Biochemist: What surface of the target does this binder cover?

Structural biologist: A largely helical patch on a HigA-family addiction module antidote protein from the Telluria group, with hydrophobic side chains bordered by charged ones. The binder, a 78-residue miniprotein, meets it with its first two helices. All structures and binding effects here are computed and would need testing by experiment.

Biochemist: Here is the target sequence: MRTRLEEIHPGEILLAEFLQPLGLTISQLAQEIEVGQEVLATVVDRREAITADLAQRLGKRFKVSAQFWLNLQAEYDKRMLLGHLLP

And the starting binder: SFVESSKKFLRYLRQLAFESPEAAAQLALDFIQFAFRVLKEQGKPELLRELARFVREEYGDYAEKYEEYREVIEEALQ

Here is the predicted structure of the unmutated complex.
Amino acid sequence: MRTRLEEIHPGEILLAEFLQPLGLTISQLAQEIEVGQEVLATVVDRREAITADLAQRLGKRFKVSAQFWLNLQAEYDKRMLLGHLLP
Amino acid sequence: SFVESSKKFLRYLRQLAFESPEAAAQLALDFIQFAFRVLKEQGKPELLRELARFVREEYGDYAEKYEEYREVIEEALQ
Repeated sequence: MRTRLEEIHPGEILLAEFLQPLGLTISQLAQEIEVGQEVLATVVDRREAITADLAQRLGKRFKVSAQFWLNLQAEYDKRMLLGHLLP
Repeated sequence: SFVESSKKFLRYLRQLAFESPEAAAQLALDFIQFAFRVLKEQGKPELLRELARFVREEYGDYAEKYEEYREVIEEALQ
């Protein structure tokens, strides 16, 4: 019946694979990478996209590339667009 | 657990349709290296080897094609 993967927002990955395993809170990460807590909270809450600036800061903090985050965001955006085009 | 959620994410990445196989391979490798680093730094070598065995099987085609995959996997299995 369903043949497509569920779209995973990059904020879900940030929470489940980065914050939780490292025991980091949103407040702690926000302070470490010098962004507002709301910037991270809205991304984790799937309400906002990861911007290029945030991707750079996350890449540096976690030693993954900024492109890792941007690719996840681009895949999410692409799949959400396709979902709107399908009946 | 981190190992089980990491396996789930890596399976998810296998099913995405990326623009090129090189882009797909690099994105997964970035995460694999991060996950191996986390388990190494936490002093969990048995979990590290478990995840590395999963990567060897799930990403075996990339390990055949890309030398860095083989190197990362073999180091984790030491």

Each design is compared with the best so far, the reference. Does changing the binder's serine 6 to alanine reduce affinity?

Structural biologist: No, predicted affinity rises, and this becomes the reference. In helix 1, Ser6 hydrogen-bonds to target Glu17, which alanine only grazes. Alanine's helical preference may help, and binder Glu19 gains a salt bridge to target Arg79.

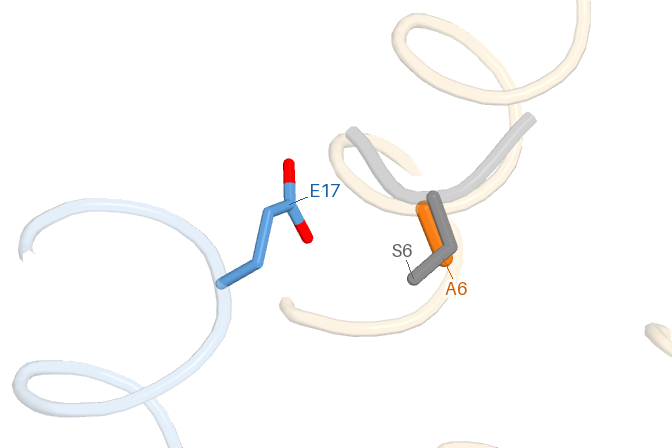
Serine 6 to alanine beside target Glu17, with the old side chain gray, the new one orange and target residues blue. Each close-up shows one of several predicted models, with close polar atoms joined by dashes; the text counts only contacts that most of the models share.

Biochemist: If the reference takes serine 5 to threonine, which way does binding move?

Structural biologist: Probably nowhere, so serine stays. Either hydroxyl hydrogen-bonds to target Glu17.

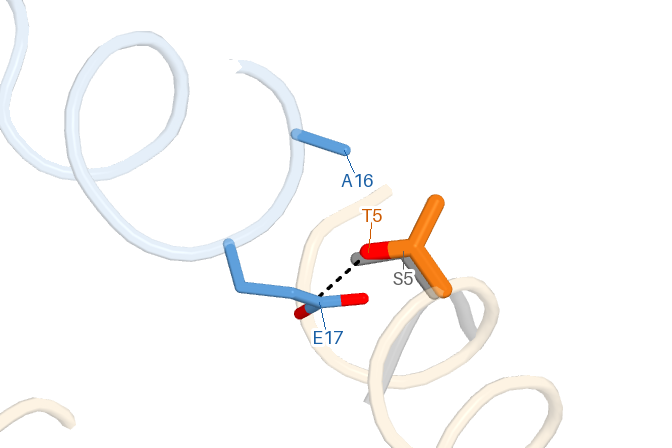
Serine 5 to threonine, with target Ala16 and Glu17.

Biochemist: How does leucine 27 to phenylalanine stack up?

Structural biologist: Behind the reference in predicted binding. Both side chains reach from helix 2 to target Phe68, Asn71 and Leu72. The ring may be too bulky, since binder Leu16, Glu19 and Ser20 lose contacts.

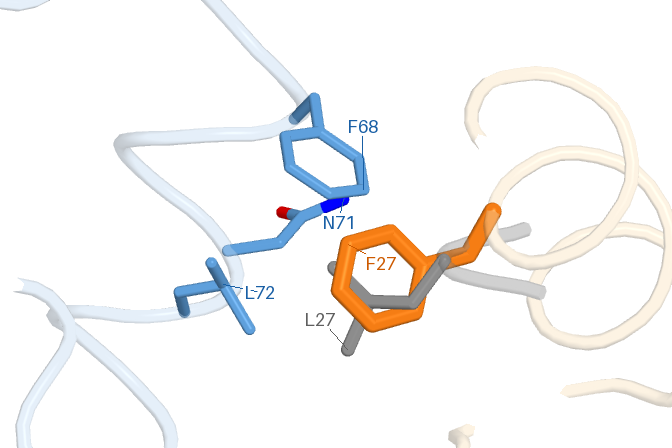
Leucine 27 to phenylalanine, with target Phe68, Asn71 and Leu72.

Biochemist: Suppose I order phenylalanine 31 to histidine. Better or worse?

Structural biologist: Far worse, by prediction. Phe31 lies against target Glu17 and Phe68. Histidine keeps those contacts, adds target Phe18 and hydrogen-bonds to Glu17, but burying a polar ring in this oily spot probably costs more than the bond repays.

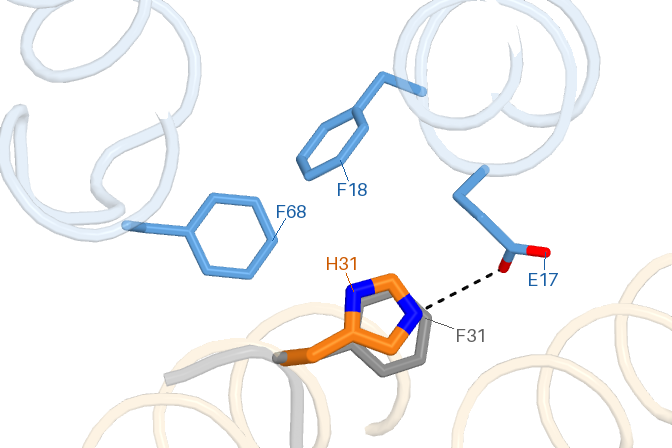
Phenylalanine 31 to histidine, with target Glu17, Phe18 and Phe68.

Biochemist: Does serine 5 to aspartate weaken binding?

Structural biologist: Yes, predicted affinity falls sharply. The hydrogen bond to target Glu17 gives way to neighboring negative charges, which presumably repel.

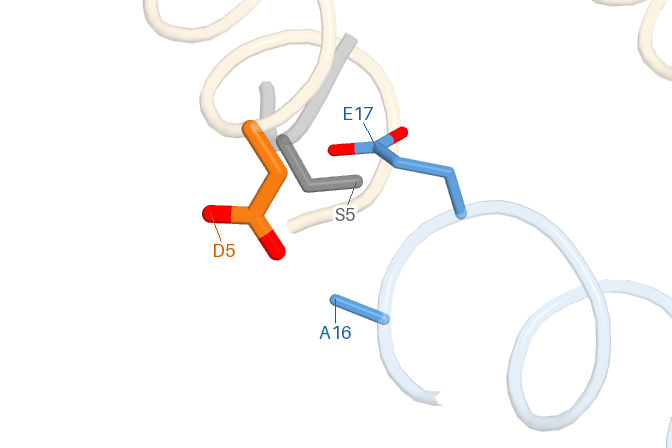
Serine 5 to aspartate, with target Ala16 and Glu17.

Biochemist: Where would serine 20 to lysine take binding?

Structural biologist: Downward, most likely. Ser20, in the loop between the helices, hydrogen-bonds to target Glu75. Lysine makes a salt bridge there but also approaches the target's positive Lys78, which may outweigh the gain.

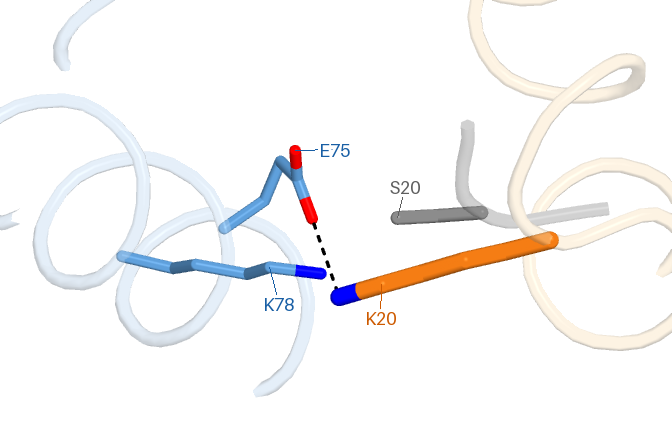
Serine 20 to lysine, with target Glu75 and Lys78.

Biochemist: How does leucine 27 to isoleucine compare?

Structural biologist: It comes out ahead in the predictions and is the new reference. It still touches target Phe68, Asn71 and Leu72, so the contacts don't explain the gain. Its branching may simply fit better.

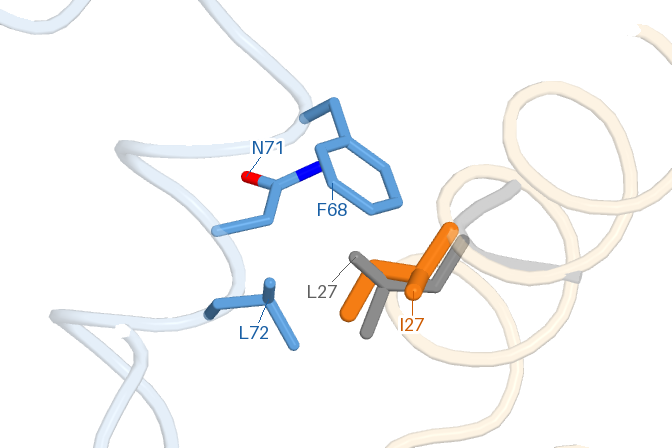
Leucine 27 to isoleucine, with target Phe68, Asn71 and Leu72.

Biochemist: Would serine 20 to isoleucine be worth ordering?

Structural biologist: Predicted binding drops steeply. In this reference, Ser20 hydrogen-bonds to target Glu75 and Lys78, whereas isoleucine merely rests against Glu75. Together with the lysine result, that suggests a small polar residue suits this charged spot.

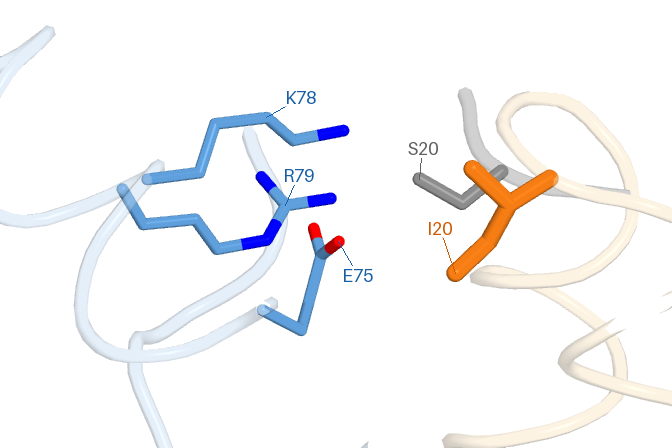
Serine 20 to isoleucine, with target Glu75, Lys78 and Arg79.

Biochemist: Do phenylalanine 2 to tyrosine and aspartate 30 to glutamate together lower affinity?

Structural biologist: No, computed affinity increases, and both enter the reference. Tyr2 keeps the ring against target Glu17 and Pro21 and adds a hydrogen bond to the Glu17 backbone. Asp30 already bonds to target Ser65 and touches Phe68; the longer glutamate also reaches the Ser65 backbone. Either substitution could be responsible.

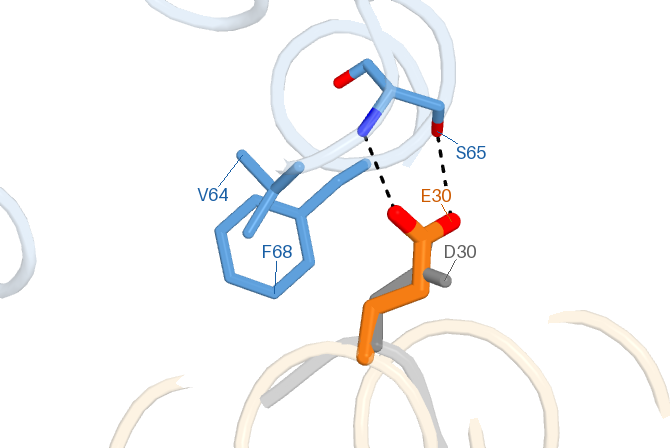
Aspartate 30 to glutamate, with target Val64, Ser65 and Phe68.

Biochemist: What if the reference acquires phenylalanine 9 to leucine?

Structural biologist: Binding is expected to stay flat, so Phe9 remains. Leucine loses target Leu72 but still covers Ile13 and Glu17, apparently enough.

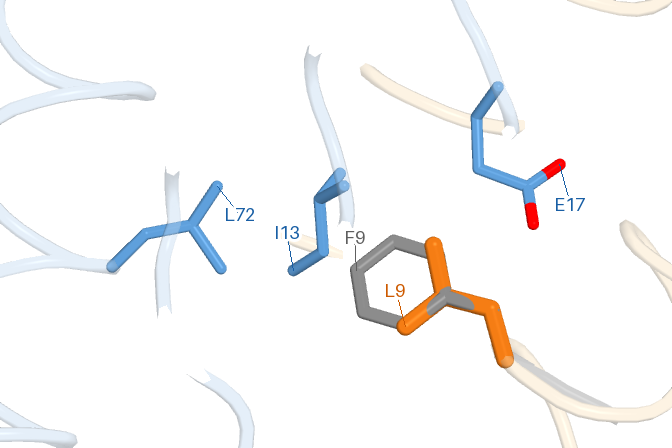
Phenylalanine 9 to leucine, with target Ile13, Glu17 and Leu72.

Biochemist: Where does tyrosine 12 to isoleucine with glutamine 42 to aspartate rank?

Structural biologist: Behind the reference, as modelled. Tyr12 touches target Leu5 and Ile8 and hydrogen-bonds to the Glu6 backbone; isoleucine keeps only Ile8. At the other end of the interface, Gln42 bonds to the backbone of target Pro21, while aspartate finds no lasting partner. Either loss may matter.

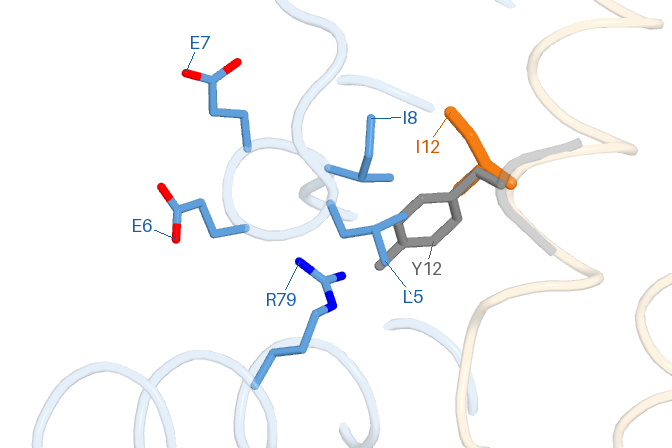
Tyrosine 12 to isoleucine, with target Leu5, Glu6, Ile8 and Arg79.

Biochemist: Would phenylalanine 9 to glutamate plus leucine 16 to glutamate bind better or worse?

Structural biologist: Much worse in the prediction, and the binder shifts position. Glu9 retains only target Ile13. Leu16 lies against target Leu5 and Glu75; glutamate loses Leu5 and brings like charge to Glu75. Both replace hydrophobic packing with charge, and their effects can't be separated.

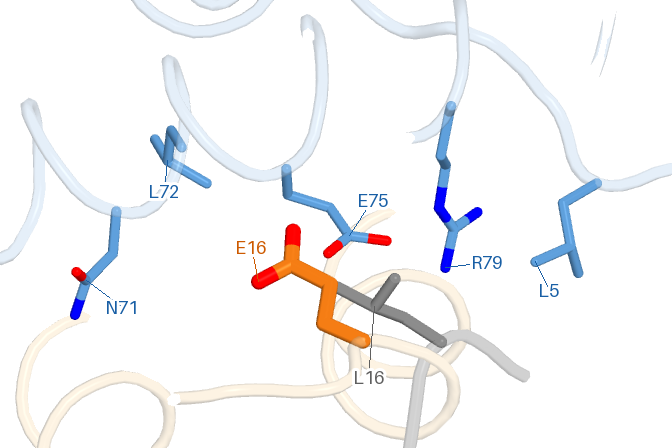
Leucine 16 to glutamate, with target Leu5, Glu75 and Arg79.

Biochemist: Does alanine 6 to tryptophan with alanine 23 to glutamate cost affinity?

Structural biologist: No, predicted affinity holds steady, and neither is kept. Trp6 reaches target Pro21 and bonds to the Glu17 backbone, but binder Tyr2 loses its hold on Glu17, so this may be an even exchange. Position 23 trades contact with target Glu75 for a hydrogen bond to Asn71.

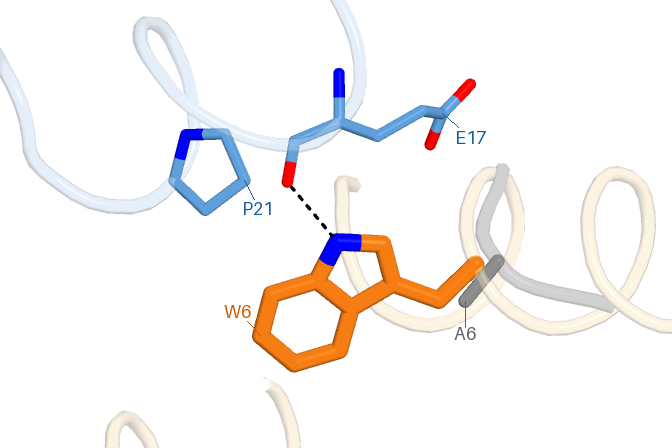
Alanine 6 to tryptophan, with target Glu17 and Pro21.

Biochemist: Which way would arginine 37 to asparagine push binding?

Structural biologist: Probably neither way, and the reference stands. Arg37, on helix 2, hydrogen-bonds to the backbone of target Phe62 and Lys63, while asparagine makes no stable contact. Those bonds seem to contribute little.

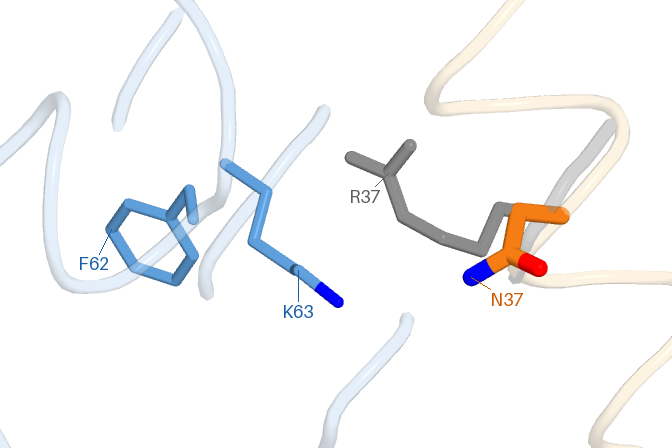
Arginine 37 to asparagine, with target Phe62 and Lys63.

Biochemist: How does tyrosine 12 to tryptophan measure up?

Structural biologist: Roughly level in predicted binding, so tyrosine stays. Tryptophan is also an aromatic hydrogen-bond donor, and it preserves the contacts with target Leu5, Ile8 and the Glu6 backbone.

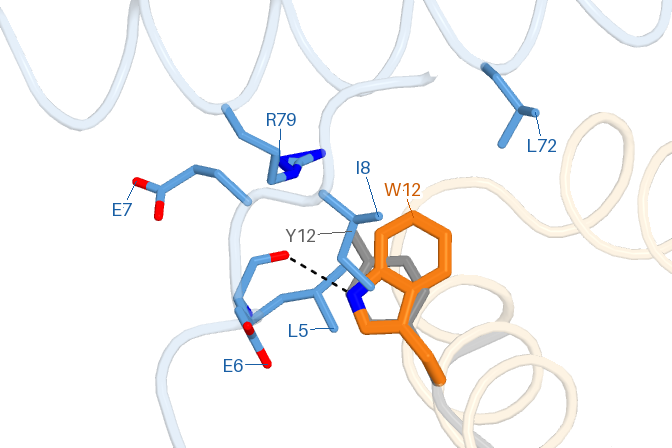
Tyrosine 12 to tryptophan, with target Leu5, Glu6 and Ile8.

Biochemist: Should I order tyrosine 12 to phenylalanine with glutamate 30 to arginine?

Structural biologist: Binding is predicted to drop. Phe12 cannot bond to the target's Glu6 backbone, and it exchanges Leu5 for Arg79. Arg30 gives up target Ser65 and Phe68, touching Val64 instead. Both lose hydrogen bonding, so I can't single one out.

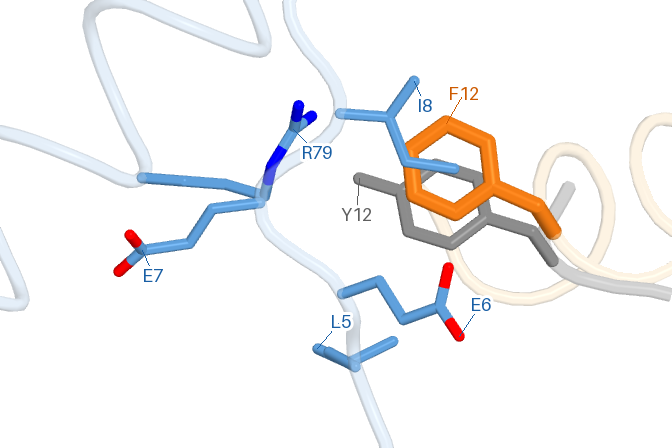
Tyrosine 12 to phenylalanine, with target Leu5, Glu6, Ile8 and Arg79.

Biochemist: Does phenylalanine 34 to tryptophan reduce affinity?

Structural biologist: No, computed affinity is about the same, and Phe34 remains. Both rings sit against target Phe18 and Phe62. Tryptophan adds target Leu22 and a bond to the Glu17 backbone, but binder Val38 loses Leu22, perhaps offsetting that.

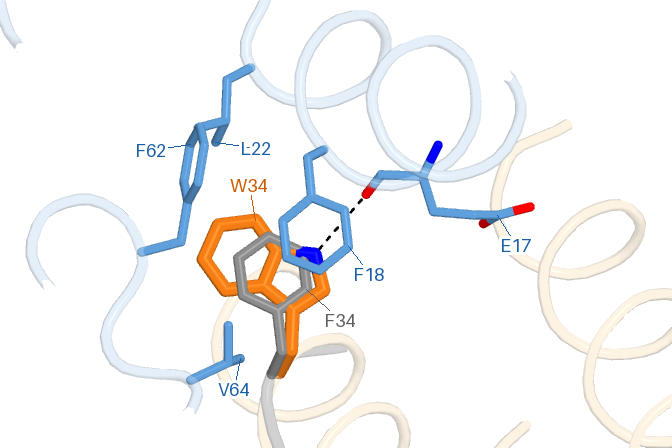
Phenylalanine 34 to tryptophan, with target Glu17, Phe18, Leu22 and Phe62.

Biochemist: What would glutamate 30 to alanine with arginine 37 to glutamate do to binding?

Structural biologist: Lower it, most likely. Ala30 keeps target Phe68 but cannot bond to Ser65, and Glu37 lets go of the target backbone. Since asparagine is tolerated at 37, I suspect position 30, though the new negative charge at 37 could also contribute.

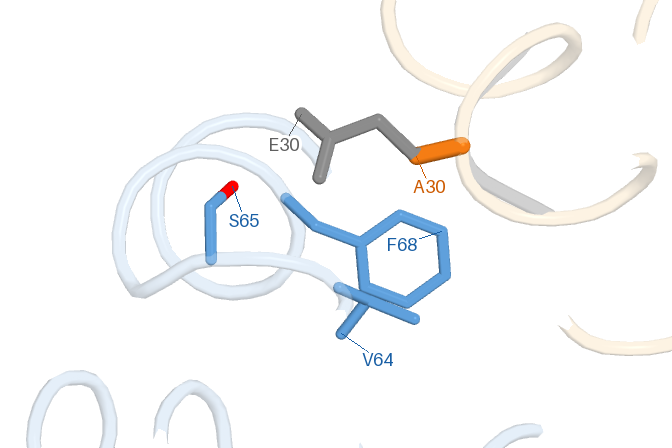
Glutamate 30 to alanine, with target Val64, Ser65 and Phe68.

Biochemist: And how does phenylalanine 34 to isoleucine with arginine 37 to methionine fare?

Structural biologist: Far behind the reference, by prediction. Ile34 keeps target Phe18 but swaps Phe62 for Val64, and Met37 only brushes Phe62. Losing the ring is the likelier cause, given the asparagine result, but that substitution is never made alone.

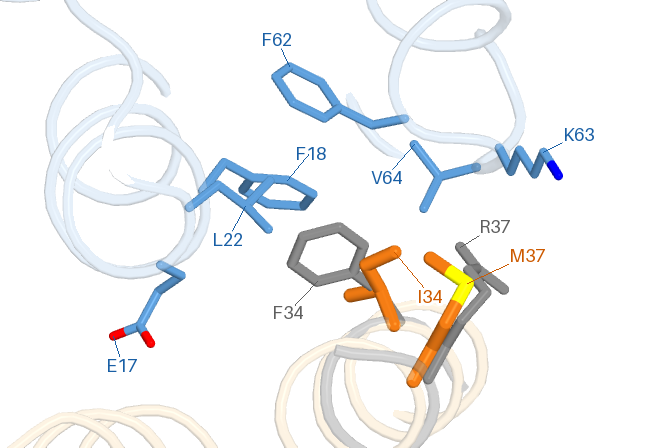
Phenylalanine 34 to isoleucine and arginine 37 to methionine, with target Phe18, Phe62, Lys63 and Val64.

Biochemist: So which design is best overall?

Structural biologist: The one combining serine 6 to alanine, leucine 27 to isoleucine, phenylalanine 2 to tyrosine and aspartate 30 to glutamate. It is predicted to bind far better than the start, with a confidently modelled interface.

Its sequence is: SYVESAKKFLRYLRQLAFESPEAAAQIALEFIQFAFRVLKEQGKPELLRELARFVREEYGDYAEKYEEYREVIEEALQ

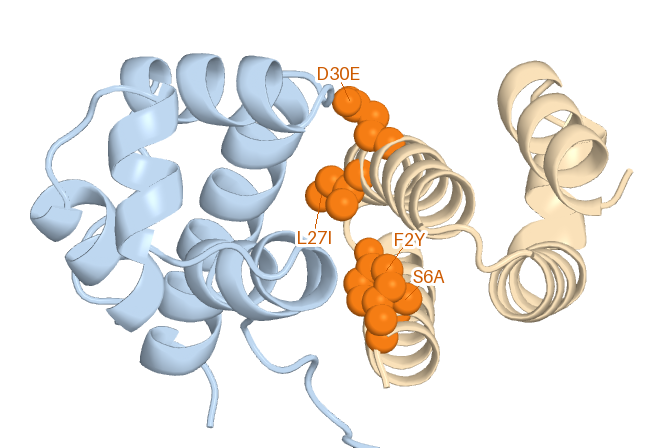
The final complex, with the target pale blue, the binder pale orange and side chains that differ from the start as orange spheres.

Biochemist: What does this target want from a binder?

Structural biologist: The predictions favor a hydrophobic center: phenylalanine or leucine at binder position 9, isoleucine at 27, phenylalanine at 31 and probably an aromatic at 34. Together these cover target Ile13, Phe18, Phe62, Phe68 and Leu72.

Around that center, they favor a hydroxyl at binder position 5 for target Glu17, alanine over serine at 6, tyrosine or tryptophan at 12 for the target's Glu6 backbone, and serine at 20 for target Glu75 and Lys78. Binder Tyr2 and Glu30 are favored as a pair, while Arg37 seems replaceable.

They argue against acidic residues facing target Glu17 and probably Glu75, phenylalanine at binder position 27, a polar ring at 31, and long or hydrophobic side chains at 20. An added hydrogen bond or salt bridge appears to help only when the rest of the side chain suits its surroundings.